Student: What chemical problem does this site pose for a binder?

Tutor: The target, a bacterial pyridoxamine 5'-phosphate oxidase N-terminal domain-containing protein, offers an exposed strand edge, a polar loop and a greasy, aromatic patch. One 91-residue minibinder has to pair hydrogen-bonding groups in some places and cover hydrocarbon in others. All structures and outcomes here come from computation, not measurement.

Student: The target sequence is: MEVTNLGFDLARVNEIFNAKGGFISLATSDKEGETNIAPVGSVVFVDEQTLFMLRGPLKQTYKNLKENPNAVFMAVNPNLSNWLKFIFTGKFGASYGYRIYTRLREETEIDSNHIKMAFKRYGVFARLKGARVIESTLKKVLVFDILNVREIVF

The starting binder, our first incumbent, is: HDDDEDLRLALLLFLAFGREALLLVLQFAAVAEELARNRGRRRVKNVSVEFFPNGKLKEVTVPISDNPKDSVRELIRKMLAAAADDDDDDD

Modelled complex:
Amino acid sequence: MEVTNLGFDLARVNEIFNAKGGFISLATSDKEGETNIAPVGSVVFVDEQTLFMLRGPLKQTYKNLKENPNAVFMAVNPNLSNWLKFIFTGKFGASYGYRIYTRLREETEIDSNHIKMAFKRYGVFARLKGARVIESTLKKVLVFDILNVREIVF
Amino acid sequence: HDDDEDLRLALLLFLAFGREALLLVLQFAAVAEELARNRGRRRVKNVSVEFFPNGKLKEVTVPISDNPKDSVRELIRKMLAAAADDDDDDD
């Protein structure tokens, strides 16, 4: 299997997607191509070909994924100075991030390893009561094939 | 110019919902501009956004017009309105 056809730096992509104070969004589409955008709490990169997310309380996102397995994850560098620049000027400063073009492969049952990996970005805060309540509601994992990775410059 | 109005709306959204809502609006704006640029066929597309303004899932839908800045303004208004509409539906 040739891994190099994707041509991206997994460590750097993972760093941006799991940055402290970072935010991940997911774009999905229905059969007519109408797009839905939703927040995602975390994404776990298994390797250069596979990522997963925990299935949270979204509705339209999962309806779209049942009709159209193509999905795009996006995260950008959460640099505070870029946010201050946007607030004062209306323009996001030079920054970087990634769009990850994916295709839903399967939905599987959640286990403790999935939760541990997905909550790793929260450190000790993953042990707080609120995080435990959220954890108890999670039943499924969505696994995606990574098709392409594009760097973003604003 | 219109950039000052967009900054004011982004600030209002940030104050109301914080950074997470602003990032959703930024991704929406990128999608809206791409759809508007590629509309040589004049087909109207809808884009929806899911978010958690009061810890409850809400969804708003915006038709994308030839002027994507108007669509972004409509999204912000709909997000703010959805947060104010506190229908306590536990069912």
């Amino acid at each position: 299997m040739e891994v190099t056809n994707l041509g991206f730096d997994l460590a750097r992509v993972n760093e941006i997607f799991n940055a402290k104070g970072g935010f991940i969004s997911l774009a999905t589409s229905d059969k007519e191509g109408e797009t839905n955008i939703a927040p995602v709490g975390s994404v776990v990169f298994v390797d250069e070909q596979t990522l997963f997310m925990l299935r949270g309380p979204l509705k339209q996102t999962y309806k779209n994924l049942k009709e159209n397995p193509n999905a795009v994850f996006m995260a950008v560098n959460p640099n505070l100075s870029n946010w201050l620049k946007f607030i004062f000027t209306g323009k996001f400063g030079a920054s970087y991030g990634y769009r990850i073009y994916t295709r839903l492969r399967e939905e599987t049952e959640i286990d403790s390893n999935h939760i541990k990996m997905a909550f790793k970005r929260y450190g000790v805060f993953a042990r707080l009561k609120g995080a435990r309540v959220i954890e108890s509601t999670l039943k499924k994992v969505l696994v995606f094939d990574i098709l392409n990775v594009r760097e973003i410059v604003f | 110019h219109d950039d000052d109005e967009d900054l004011r709306l982004a600030l209002l959204l940030f104050l109301a919902f914080g950074r997470e809502a602003l990032l959703l609006v930024l991704q929406f704006a990128a999608v809206a501009e791409e759809l508007a640029r590629n509309r040589g066929r004049r087909r109207v597309k809808n884009v929806s956004v899911e978010f958690f303004p009061n810890g409850k899932l809400k969804e708003v839908t915006v038709p994308i017009s030839d002027n994507p800045k108007d669509s972004v303004r409509e999204l912000i208004r709909k997000m703010l309105a959805a947060a104010a509409d506190d229908d306590d539906d536990d069912d």

The first variant makes the binder mutations E20L, L23Y and E50N. E20 touches target F23, L23 touches target F23 and W83, and E50 hydrogen-bonds to target N36, T61 and the K59 to T61 backbone. What happens?

Tutor: It is predicted to bind more weakly. L20 keeps its contact, and Y23 trades target W83 for V76. N50 still bonds to target N36 but no longer reaches the loop around K59. That lost reach is a plausible cause, though the mutations come together.

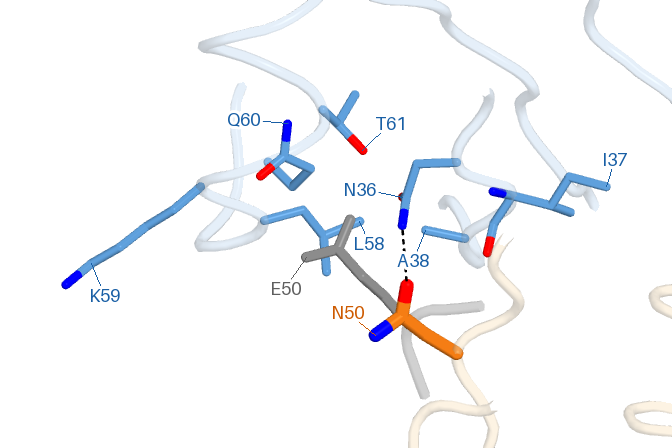
E50N beside target N36, I37 and L58 to T61, with the old side chain gray, the new one orange and target residues blue. Here and below, any dashes link polar atoms that lie close in one sampled model; the description keeps to bonds found in a majority of the models.

Student: What about L7V with F28Q? L7 rests on target I87 and F88, while F28 grazes target I37.

Tutor: Predicted binding is about the same, so the incumbent stays. V7 keeps only target F88, and Q28 settles against I37. Either these contacts matter little or the changes offset each other.

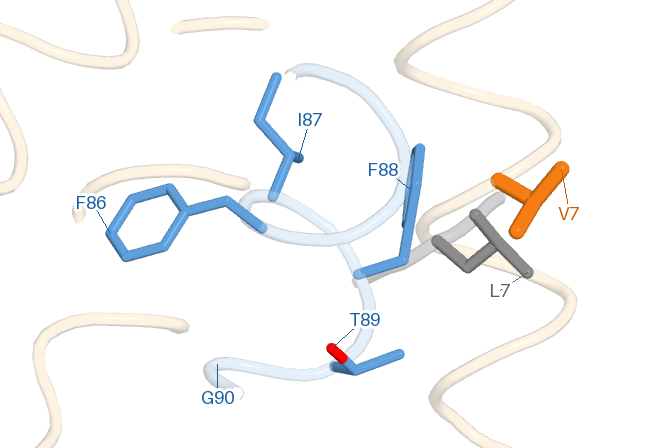
L7V with target F86 to G90.

Student: On the binder's first strand, N46 hydrogen-bonds to target E34. S48 pairs with the backbone of target T35 and I37 and bonds to N36. How do N46H and S48L fare?

Tutor: The model has them binding far more weakly, with no dependable pose to inspect. Leucine lacks serine's hydroxyl and may crowd the paired strands, but the histidine could contribute too.

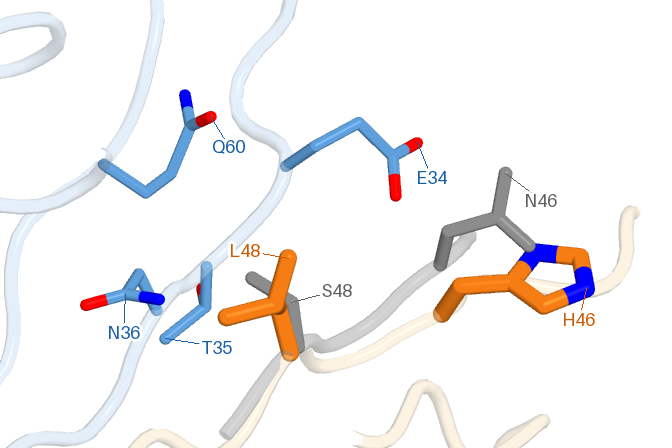
S48L and N46H with target E34, T35, N36 and Q60.

Student: Suppose we make E20Q and L23Q, where both old residues touch target F23 and the leucine also meets W83?

Tutor: Predicted binding holds level, and neither is kept. Both glutamines touch target F23. Q23 gives up target W83 but bonds to the M74 backbone, perhaps an even trade.

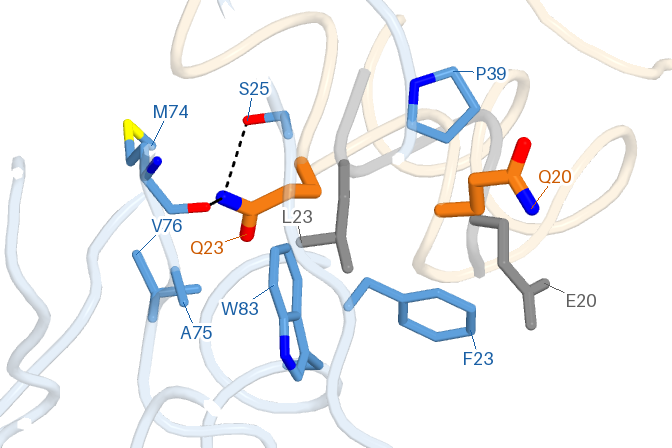
L23Q and E20Q near target F23, M74 and W83.

Student: And N46Y with V49A? N46 bonds to target E34, and V49 only brushes target N36 and I37.

Tutor: This variant is expected to bind more weakly. Y46 has a backbone hydrogen bond with target E34, and A49 remains marginal. The contacts explain little; valine favors strands, so alanine may loosen the binder's own sheet.

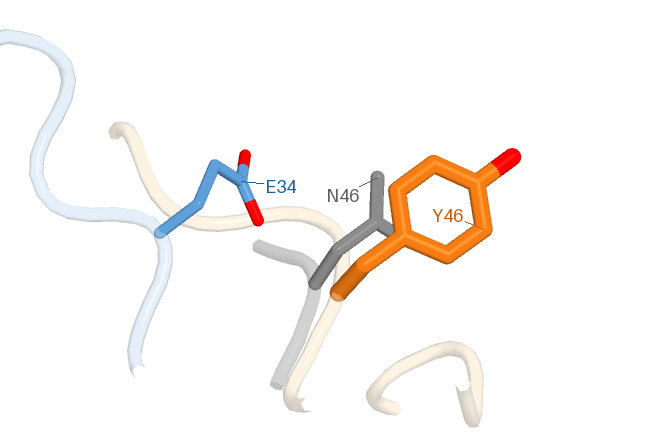
N46Y beside target E34.

Student: Next come L7S, L26F and V49D. L7 covers target I87 and F88, L26 lies against target W83, F86 and F92, and V49 hardly meets the target.

Tutor: Far weaker binding is predicted, and the binder cannot be placed reliably. Serine removes hydrophobic surface, phenylalanine adds bulk, and aspartate suits strands poorly. Any of them could be responsible.

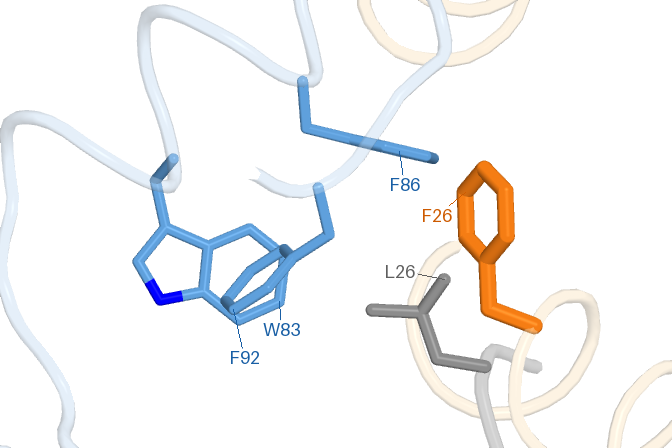
L26F, laid onto the earlier design's pose, with target W83, F86 and F92.

Student: F14 has no lasting target contact, and V49 just skims target N36 and I37. What do F14W and V49L do?

Tutor: They are predicted to make it bind more weakly. Both new residues engage the target as little as the old ones, so the contacts give no explanation. The larger side chains might disturb the binder's fold.

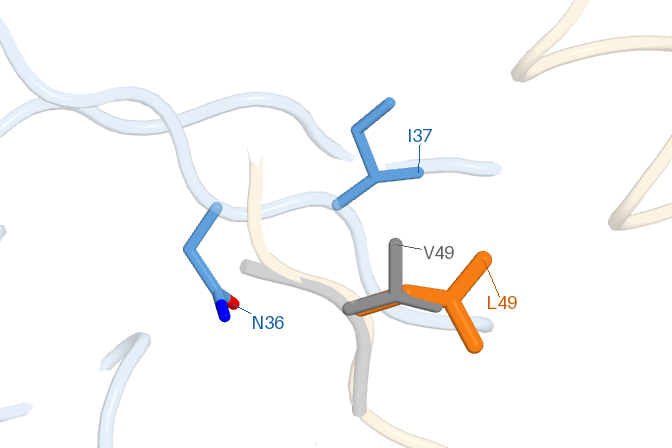
V49L with target N36 and I37.

Student: How about L26Q with E50F? L26 sits on the target's aromatic patch, and E50 bonds into the target's K59 to T61 loop.

Tutor: The variant is modelled as binding far more weakly, without a trustworthy pose. A phenyl ring cannot accept the hydrogen bonds that glutamate does, which makes E50F a suspect, although this pair cannot isolate it.

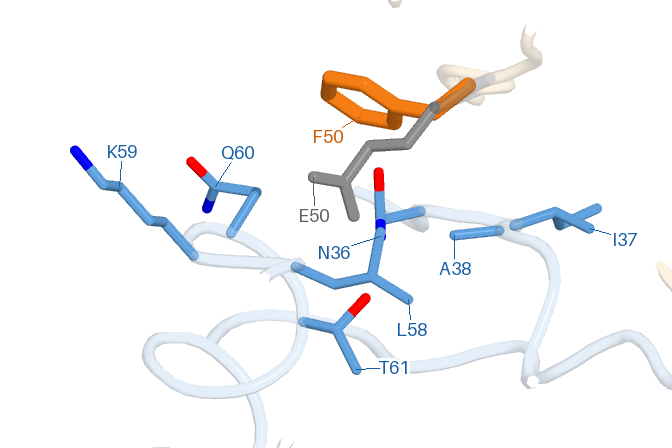
E50F with target N36, I37, A38 and L58 to T61.

Student: In the binder's second helix, A30 grazes target R99 and E33 makes no consistent contact. What of A30I and E33D?

Tutor: This one is predicted to bind more tightly and becomes the incumbent. I30 reaches target M74, while D33 stays clear of the target. Added hydrophobic contact is the likely gain, though D33 could act indirectly.

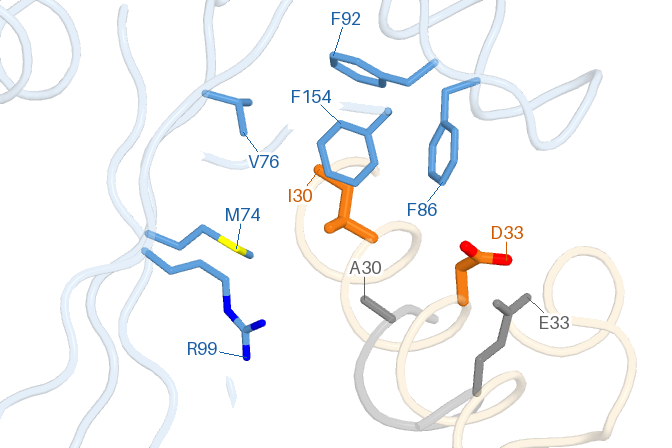
A30I and E33D with target M74, F92, R99 and F154.

Student: On that background, take L26I and Q27R. L26 touches target W83, F86 and F92, and binder Q27 lies against target F23, S25 and M74.

Tutor: The prediction is that it binds more weakly. I26 keeps target W83 and gains I87 but loses F86 and F92. R27 bonds to target S25 and the V72 backbone and spreads onto A27 and I37. Burying a long, charged side chain may cost more than those contacts repay.

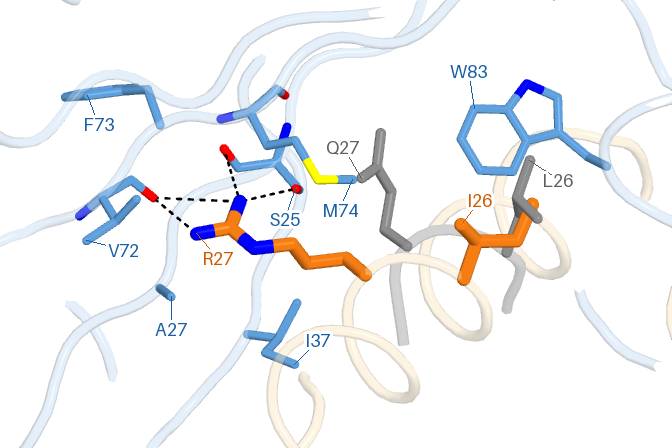
Q27R and L26I with target S25, I37, V72, M74 and W83.

Student: In this incumbent, K45 only brushes target E34, and N46 brushes target E34 and T35. What about K45R and N46Q?

Tutor: Predicted binding barely changes, so both are left behind. R45 stays peripheral, and Q46 bonds to target E34 through backbone, which needs no particular side chain.

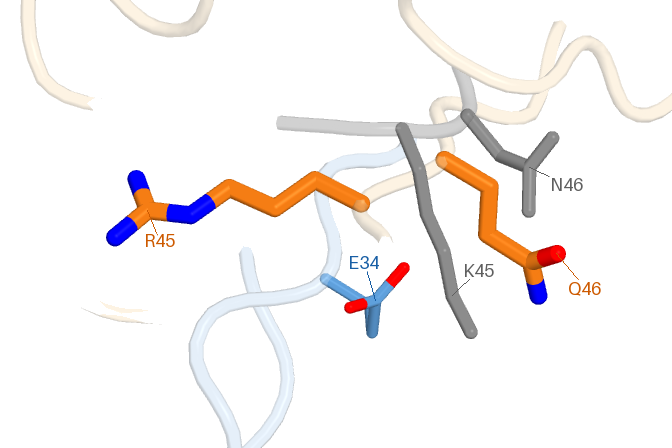
N46Q and K45R beside target E34.

Student: R19 hydrogen-bonds to the target G21 backbone, and L23 contacts target F23 and W83. How does R19M with L23F compare?

Tutor: It comes out about even in predicted binding, and the incumbent stands. M19 swaps the hydrogen bond for contact with target F23 and W83, and the new phenylalanine adds target I24 and V76. The extra packing may simply offset the lost bond.

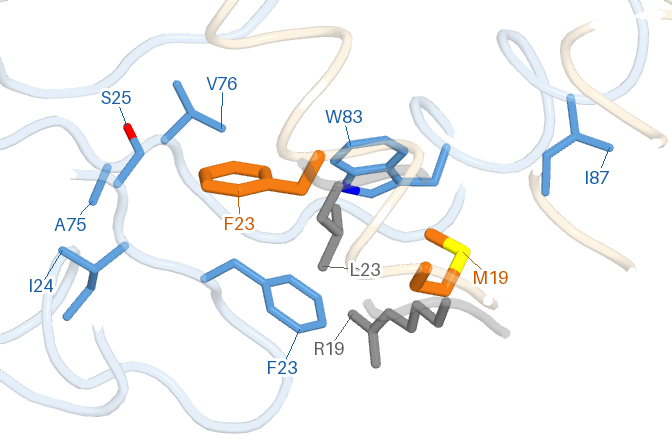
L23F and R19M with target F23, I24, V76 and W83.

Student: Now F28I, S48H and V49L. F28 and V49 skim target I37, while S48 pairs with the target strand and bonds to N36.

Tutor: Together they are expected to bind more weakly. I28 and L49 both meet target I37. H48 keeps the backbone pairing but bonds to target E34 instead of N36, and binder L57 and E59 lose their contacts with target L58 and Q60. As with leucine, bulk at 48 may be unwelcome.

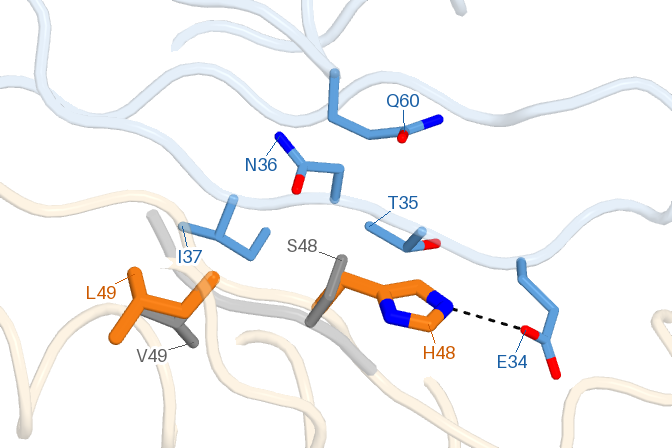
S48H and V49L with target E34 to I37 and Q60.

Student: What about Q27N with K69R? Q27 lies against target F23, S25 and M74, and K69, in the third helix, grazes target F88.

Tutor: The pair is predicted to bind more tightly and joins I30 and D33 in the incumbent. N27 hydrogen-bonds to target S25, and R69 bonds to the target I87 backbone and touches G90. Binder A10 also gains target W83, while A29 and I30 gain target F92. A shorter residue at 27 may let the helix sit closer, though R69 could equally explain the gain.

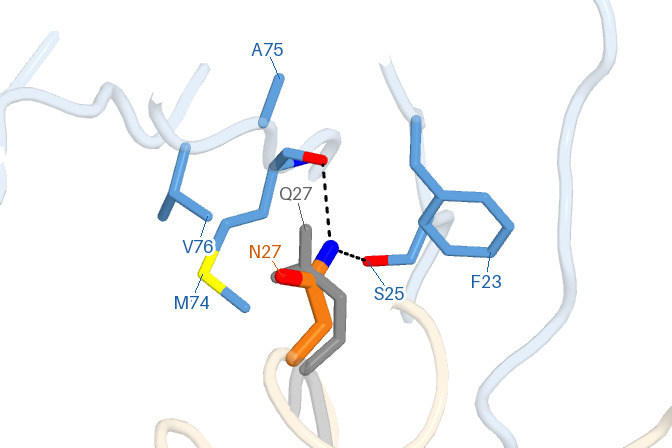
Q27N with target F23, S25 and M74 to V76.

Student: V31 rests on target I37, and F52 on target P39, P57 and L58. What follows from V31I and F52N?

Tutor: The model has this variant binding far more weakly. I31 keeps target I37 and adds M74, but N52 retains only a faint touch of P57. Losing the ring that covers those prolines and leucine is the likelier cause.

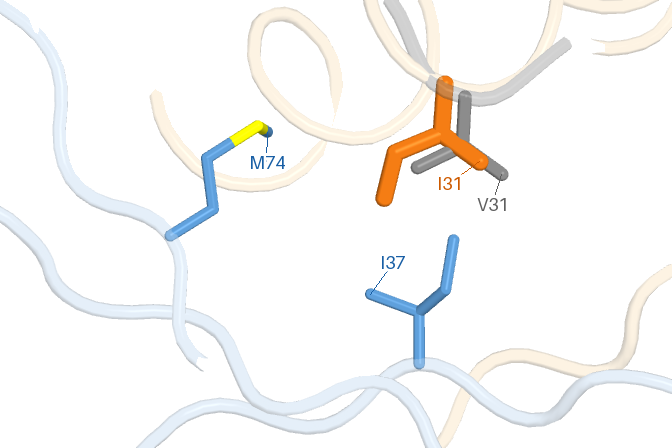
V31I with target I37 and M74.

Student: Consider D3A, L26Q and E59Q. D3 touches target F88, L26 now touches target W83 and F92, and E59 touches target Q60.

Tutor: This variant is predicted to bind more tightly, and all three enter the incumbent. A3 meets target I87 as well as F88, Q26 keeps only F92, and Q59 stays on Q60. Binder L7, A29 and I30 lose some aromatic contacts. Removing charge beside greasy residues may help, but no mutation is isolated. Since L26Q is tolerated here, E50F looks more responsible for their earlier joint result.

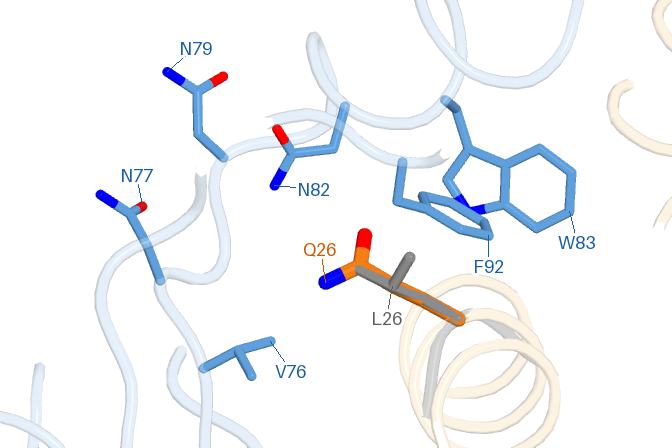
L26Q with target V76, N77, N79, N82, W83 and F92.

Student: And E20P with V49A? E20 now only grazes target F23, and V49 still skims target N36 and I37.

Tutor: It is expected to bind far more weakly. P20 has no stable contact, A49 remains marginal, and the pose moves. Binder F14 and L15 meet target W83 and I87, while A3 and D6 lose their hold around I87. Proline may distort the helix, and alanine may weaken the strand.

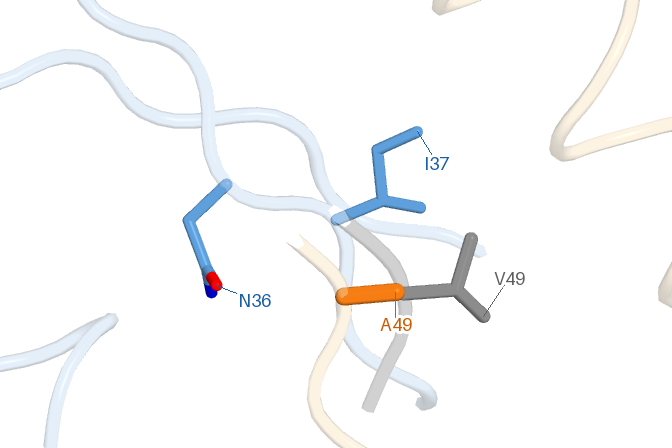
V49A with target N36 and I37.

Student: Which design is best overall?

Tutor: The incumbent carrying D3A, L26Q, Q27N, A30I, E33D, E59Q and K69R. It has a confidently modelled interface and is predicted to bind far more tightly than the start. Its sequence is: HDADEDLRLALLLFLAFGREALLLVQNFAIVADELARNRGRRRVKNVSVEFFPNGKLKQVTVPISDNPRDSVRELIRKMLAAAADDDDDDD

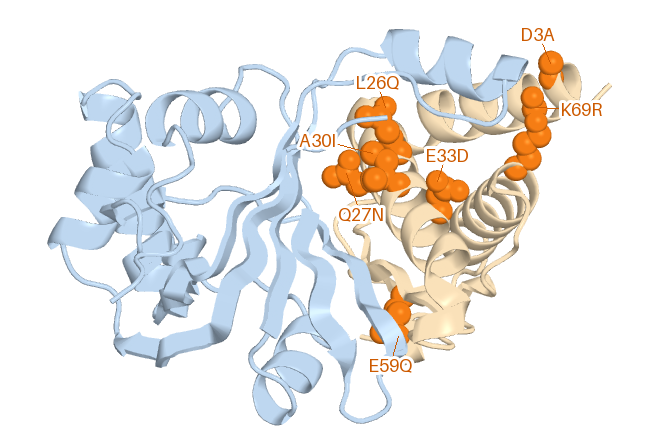
The final complex, with the target pale blue, the binder pale orange and side chains that differ from the start as orange spheres.

Student: So what does this target want?

Tutor: The predictions favor a binder strand paired with target T35 and I37, with a small serine at 48 for target N36, glutamate at 50 for the target's K59 to T61 loop, and an aromatic ring at 52 over target P39, P57 and L58. Along the helices, they favor a short amide at 27 for target S25, a hydrophobic residue at 30 for target M74, and alanine at 3 and arginine at 69 near target I87. Positions 23 and 26 can accept glutamine.

They disfavor bulk at 48, arginine at 27, proline at 20, and replacing E50 or F52. Every variant that replaces V49 also has weaker predicted binding, despite its slight target contact. Because the mutations always come in groups, each of these preferences is an inference.